Engineer: The target is HEPN domain-containing protein, from Pseudomonadota: MTPALEEAHRLLRLALRDQDTFDLLRPLPKASVAALGFHAQQAIEKALKAVCVRRSMEVRRTHDLAALAHALLEDGVALPVSVDEFRTLNPFAVEYRYDDEIASSMTREDLDGLLSPVLSWAKQQLES
The starting antibody, with each chain numbered sequentially from its own first residue: VH: QVQLQQSAAELARPGASVKMSCKASGYTFTDFEIHWIKQRPGQGLEWIGYIDAQNGEIEYNQKFRDKTTLTADKSSSTAYMQLSSLTSEDSAVYYCARIDLEDGPFDYWGQGTLVTVSA VL: QAVVTQESALTTSPGETVTLTCRSSTGAVRTGHDMNWVQEKPDHLFTGLIGGTNNRVPGVPARFSGSLIGDKAALTITGAQTEDEAIYFCALVTFMYTVFGGGTKLTVL

Analyst: The structures and binding effects discussed here are all computed, and only experiments could confirm them.

Engineer: Trial 1 makes one mutation, light-chain T94->N. T94 sits in CDR-L3 and rests against target E58. Is binding gained or reduced?

Analyst: Reduced, and by a large margin in the prediction. The starting design stays the reference. The model no longer settles on a trustworthy placement, so N94 has no contacts to read. N is more polar than T and lacks its methyl group, which may suit this spot less well, but the contacts can't confirm that.

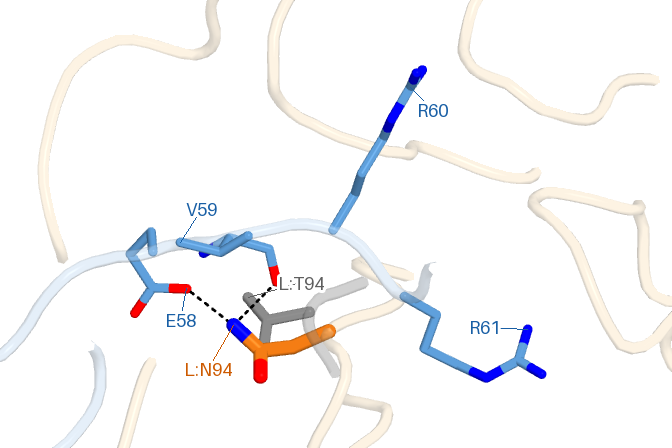
Close-up of light-chain T94->N near target E58, V59, R60 and R61, with the old side chain gray, the new one orange and the target's residues blue. These views use one predicted model apiece and draw its polar contacts as dashes; the description keeps to bonds found in a majority of the models.

Engineer: Trial 2 combines light-chain G52->R + T94->Y + Y97->K. In the reference, G52 in CDR-L2 only grazes target R60, T94 rests on target E58, and Y97 in CDR-L3 lightly touches E58 too. Should I expect a boost?

Analyst: No, expect a steep decline, according to the model. The reference is unchanged. Again there is no reliable docked arrangement. R52 would bring positive charge towards the already positive target R60, a plausible problem, but three mutations moved together and none can be singled out.

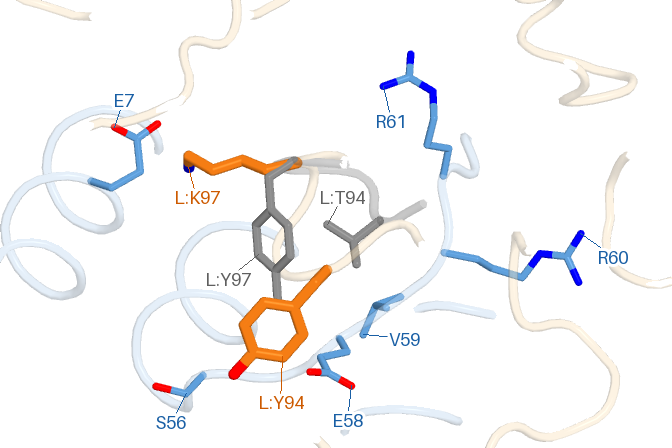
Close-up of light-chain T94->Y and Y97->K, with target E7, S56, E58, V59, R60 and R61.

Engineer: Trial 3 is heavy-chain E102->M + light-chain T94->F + F95->D. E102 in CDR-H3 has no steady target contact, and T94 sits on target E58. F95 in CDR-L3 packs among target L11, K49, V53, V59 and R61, and its backbone hydrogen-bonds with that of V59. Tighter, looser or the same?

Analyst: Looser, and the predicted drop is large, so the reference holds. The variant's pose is too uncertain to interpret. F95->D swaps a large aromatic side chain for a small charged one beside several greasy target residues, which probably hurts, though the other two mutations may share the blame.

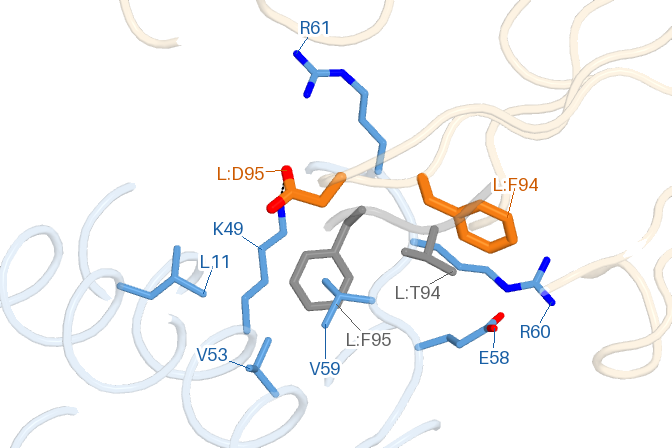
Close-up of light-chain F95->D and T94->F, with target L11, K49, V53, E58, V59, R60 and R61.

Engineer: Trial 4 is heavy-chain L101->G + light-chain D34->G + F95->I. L101 in CDR-H3 only brushes target H63, D34 in CDR-L1 packs against target R60, and F95 fills the pocket you just described. Is this variant stronger than the reference?

Analyst: No, it is predicted to be much weaker, and the reference stays put. The model finds no dependable binding arrangement. I95 is still greasy, while the two G residues give up their side chains altogether. Losing D34's acid beside R60 is one possible cause, but this trial doesn't separate the three.

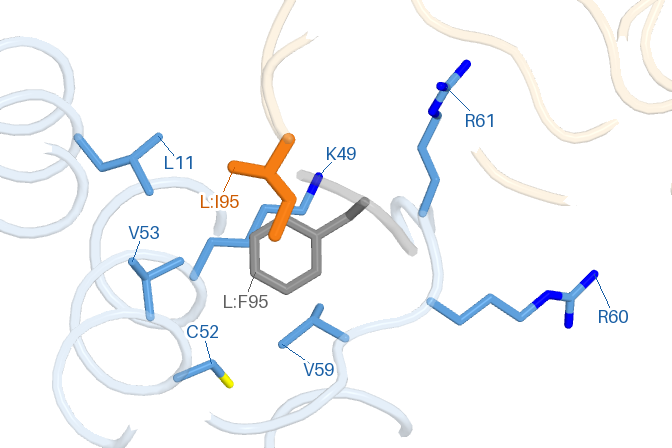
Close-up of light-chain F95->I, with target L11, K49, C52, V53, V59, R60 and R61.

Engineer: Trial 5 is heavy-chain D103->E + light-chain H33->S + D34->G. D103 in CDR-H3 just touches target R61, H33 in CDR-L1 hydrogen-bonds with target E58 and packs on it, and D34 lies on target R60. Is binding lost?

Analyst: Yes, a severe loss is expected, and the reference is kept. No confident contacts survive to compare. D103->E keeps its negative charge, whereas the light-chain pair removes side chains that were touching E58 and R60. That makes the pair the likelier culprits, without proving it.

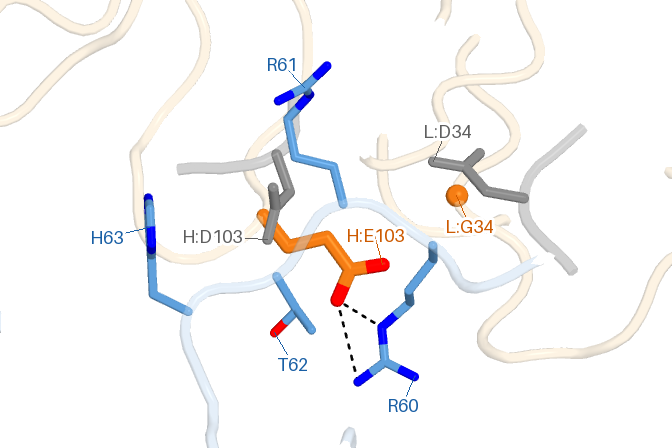
Close-up of heavy-chain D103->E and light-chain D34->G, with target R60, R61, T62 and H63.

Engineer: Trial 6 is light-chain F95->V alone, in that same pocket of target L11, K49, V53, V59 and R61. Is binding gained or reduced?

Analyst: Reduced in the prediction, plainly but not drastically. The reference remains. V95 keeps the backbone hydrogen bond with V59 but packs only on V59. Elsewhere, heavy-chain Q62 gains packing on target P3 and light-chain Y97 a hydrogen bond to E58. The likely reason is size: V is too small to fill the space F occupied.

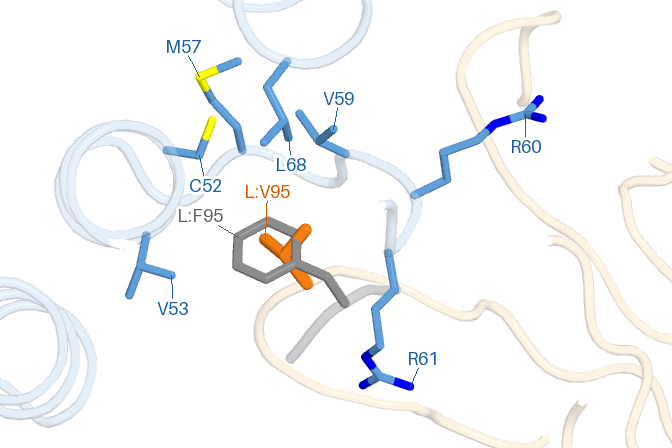
Close-up of light-chain F95->V, with target C52, V53, M57, V59, R60, R61 and L68.

Engineer: Trial 7 isolates light-chain D34->G, which removes the side chain packed on target R60. Should I expect a boost?

Analyst: No, the model expects a large decline, and the reference stands. The complex again lacks a believable pose. Since this is the only mutation, D34 itself appears to matter in this design, probably because its negative charge suits the positive R60.

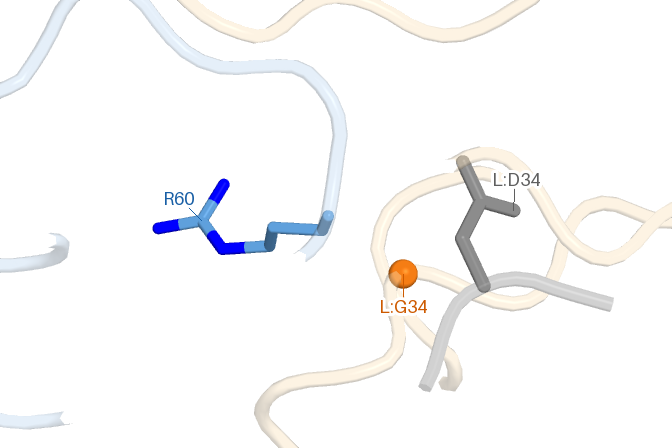
Close-up of light-chain D34->G, with target R60.

Engineer: Trial 8 is heavy-chain N55->R. N55 lies in CDR-H2 and has no steady contact with the target. Tighter, looser or the same?

Analyst: Tighter, with a large predicted gain, so this variant becomes the reference. R55 hydrogen-bonds to target Q42 and to the backbone of A93, forms a salt bridge with E45 and packs on H63. Nearby, heavy-chain Q54 now packs on V94 and I99 on R61, while light-chain F95 loses R61 and M96 loses E7. A long, positive side chain probably reaches partners that N could not.

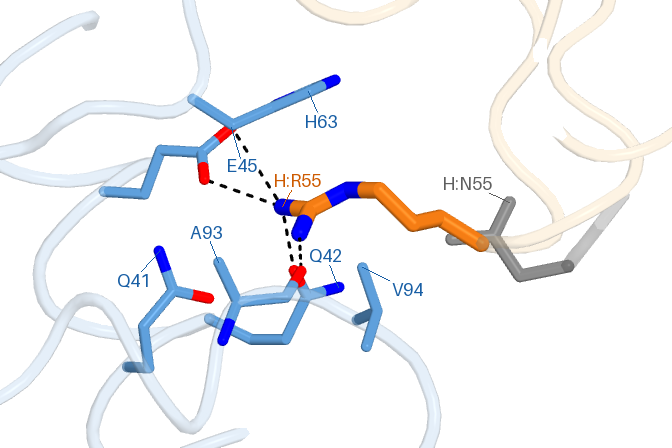
Close-up of heavy-chain N55->R, with target Q41, Q42, E45, H63, A93 and V94.

Engineer: Trial 9 puts heavy-chain L101->G on that new reference, where L101 barely meets target H63. Is it a stronger binder?

Analyst: No, it is predicted to be equivalent, so the reference doesn't change. G101 makes a backbone hydrogen bond to target R61. L101 was contributing little here, so there was probably little to lose.

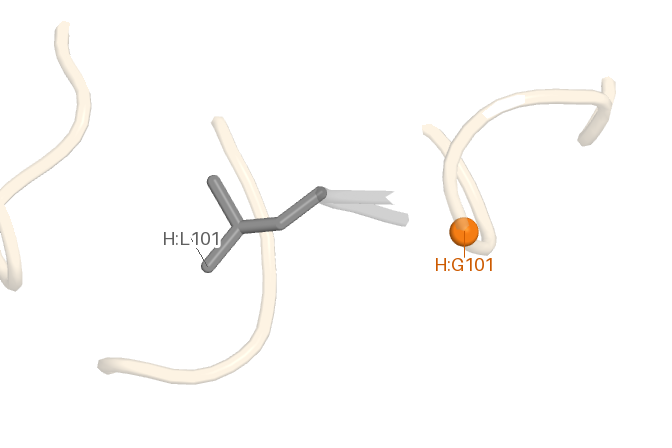
Close-up of heavy-chain L101->G, with no target residue near enough to be drawn.

Engineer: Trial 10 is light-chain F95->Y. In this reference, F95 packs on target K49, C52, V53 and V59 and keeps its backbone hydrogen bond with V59. Is binding lost?

Analyst: Yes, the model predicts a large loss, and the reference stays. Oddly, Y95 keeps all that packing, adds M57, and gains hydrogen bonds to the backbones of C52, V53 and M57. Heavy-chain I99 does lose R61. The contact list doesn't account for the drop; one guess is that Y's polar hydroxyl is costly in a mostly greasy pocket.

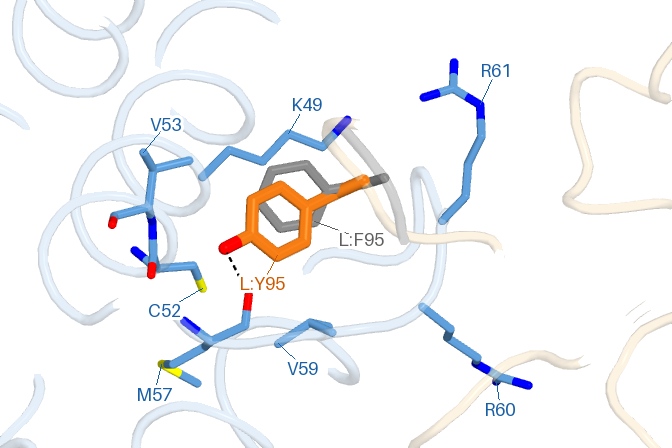
Close-up of light-chain F95->Y, with target K49, C52, V53, M57, V59, R60 and R61.

Engineer: Trial 11 is heavy-chain E57->S. E57 in CDR-H2 sits near target E45, and both are negative. Is binding gained or reduced?

Analyst: Neither; the computed result is essentially unchanged, and so is the reference. S57 makes no steady contact, while light-chain F95 regains R61 and M96 regains E7. Removing the like charges might have helped, but any relief seems small.

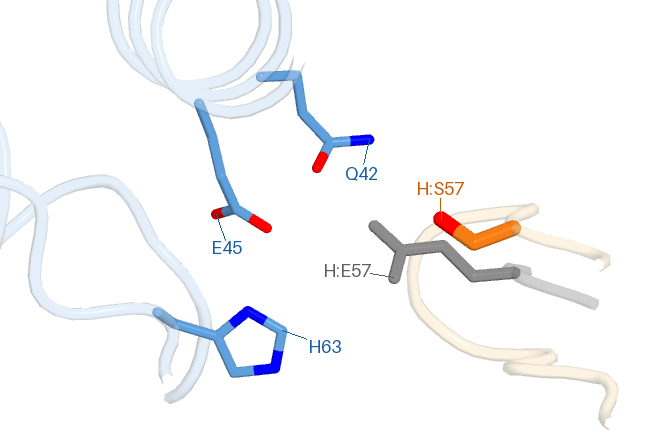
Close-up of heavy-chain E57->S, with target Q42, E45 and H63.

Engineer: Trial 12 is heavy-chain E33->F + Y50->L + R55->L. E33 in CDR-H1 has a salt bridge with target R61, Y50 in CDR-H2 has no steady contact, and R55 holds the Q42, E45, H63 and A93 contacts from trial 8. Should I expect a boost?

Analyst: No, expect a sharp decline, by the prediction. The reference is retained. The variant has no pose worth reading. Two charged side chains with oppositely charged partners become greasy ones, which likely hurts, but the shares can't be divided.

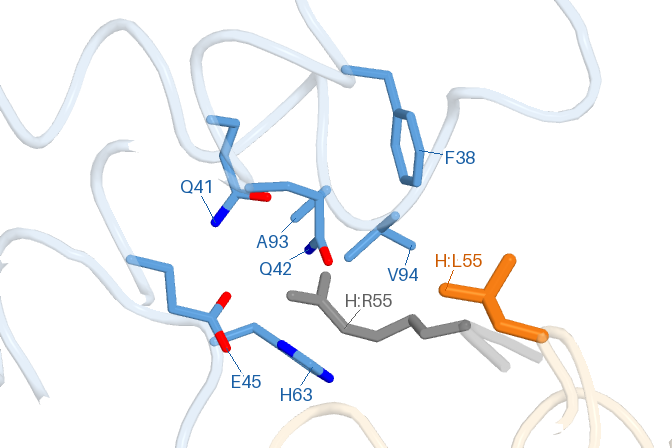
Close-up of heavy-chain R55->L, with target F38, Q41, Q42, E45, H63, A93 and V94.

Engineer: Trial 13 is heavy-chain D103->L + light-chain D34->G + F95->I. D103 now has a salt bridge with target R60, D34 packs on R60, and F95 fills the K49, C52, V53 and V59 pocket. Tighter, looser or the same?

Analyst: Tighter, a plain predicted improvement, and this becomes the reference. I95 keeps F95's pocket contacts and backbone bond. L103 has no steady contact, and G34 only skims R60. Heavy-chain L101 now packs on R61 and T62, and Q54 on E95, while R55 loses its bonds to Q42 and E45. The extra L101 packing may help, but the contacts don't fully explain the gain or assign it to one mutation.

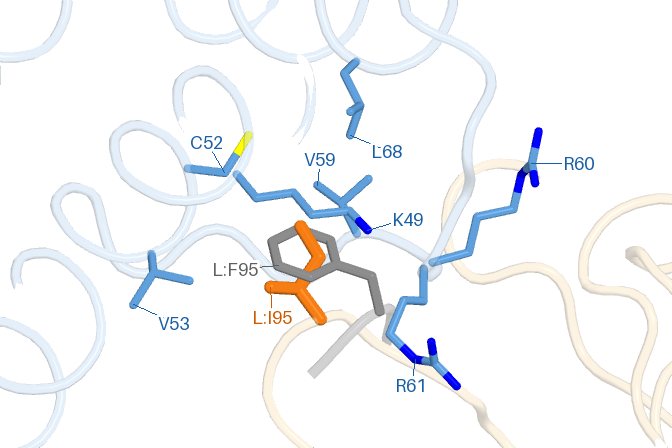
Close-up of light-chain F95->I, with target K49, C52, V53, V59, R60, R61 and L68.

Engineer: Trial 14 is heavy-chain L101->S + E102->L + light-chain T94->Q. L101 packs on target R61, T62 and H63. E102 has a salt bridge with R60, hydrogen bonds to T62 and the backbone of H63, and packing on T62. T94 lightly touches V59, R60 and R61. Is it stronger than the reference?

Analyst: No, it is predicted to be far weaker, so the reference from trial 13 stays. No reliable pose remains. E102->L removes the negative charge facing R60, a likely contributor, though L101 and T94 changed as well.

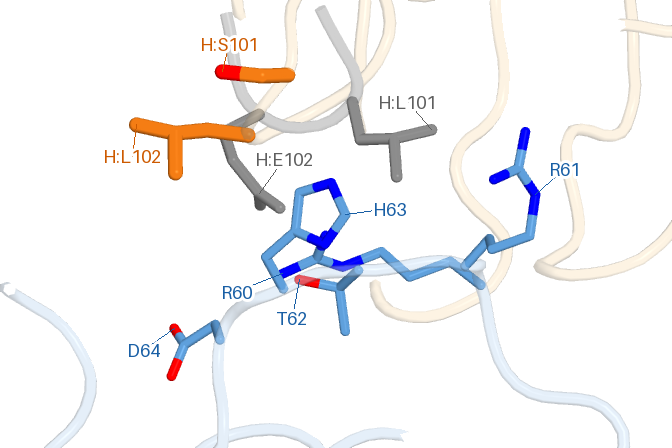
Close-up of heavy-chain E102->L and L101->S, with target R60, R61, T62, H63 and D64.

Engineer: Which design is best overall, then?

Analyst: The one from trial 13, predicted to bind far better than the start. It carries heavy-chain N55->R + D103->L and light-chain D34->G + F95->I: VH: QVQLQQSAAELARPGASVKMSCKASGYTFTDFEIHWIKQRPGQGLEWIGYIDAQRGEIEYNQKFRDKTTLTADKSSSTAYMQLSSLTSEDSAVYYCARIDLELGPFDYWGQGTLVTVSA VL: QAVVTQESALTTSPGETVTLTCRSSTGAVRTGHGMNWVQEKPDHLFTGLIGGTNNRVPGVPARFSGSLIGDKAALTITGAQTEDEAIYFCALVTIMYTVFGGGTKLTVL

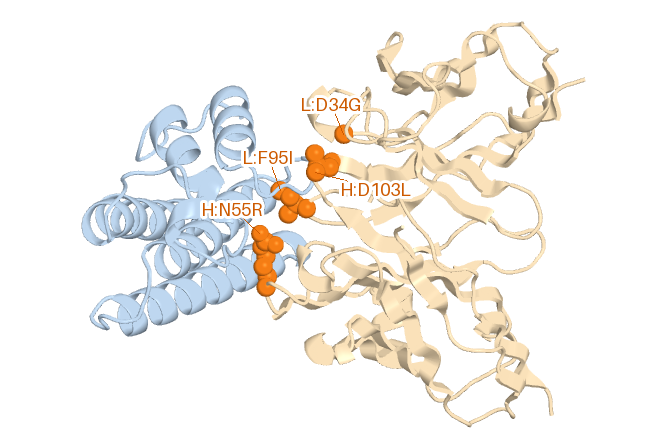
The whole final complex, target pale blue and binder pale orange, with the side chains that differ from the start as orange spheres.

Engineer: What does this target want from a binder?

Analyst: The predictions favor negative side chains facing its positive residues: in the final model, heavy-chain E33 pairs with target R61, E59 with R10, E57 with K46 and E102 with R60. E33 and E102 were only changed alongside other residues, so their individual worth is unproven.

At heavy-chain 55, they favor a long, positive side chain that can reach Q42, H63 and the backbone of A93. The salt bridge with E45 seems dispensable, since the final design lacks it.

At light-chain 95, they favor a greasy side chain that fills the pocket of K49, C52, V53 and V59. F works and I is accepted in the final combination, while V looks too small and Y is disfavored; D fared badly, but only in company.

Around target E58, light-chain T26, H33 and Y97 supply hydrogen bonds and are best left alone. So is T94: N hurt by itself, and Y, F and Q appeared only in losing combinations.

Context matters too. Light-chain D34->G was harmful alone in the starting design, yet is part of the best one. Heavy-chain L101 could become G at no predicted cost before trial 13, but it has more contacts to lose now.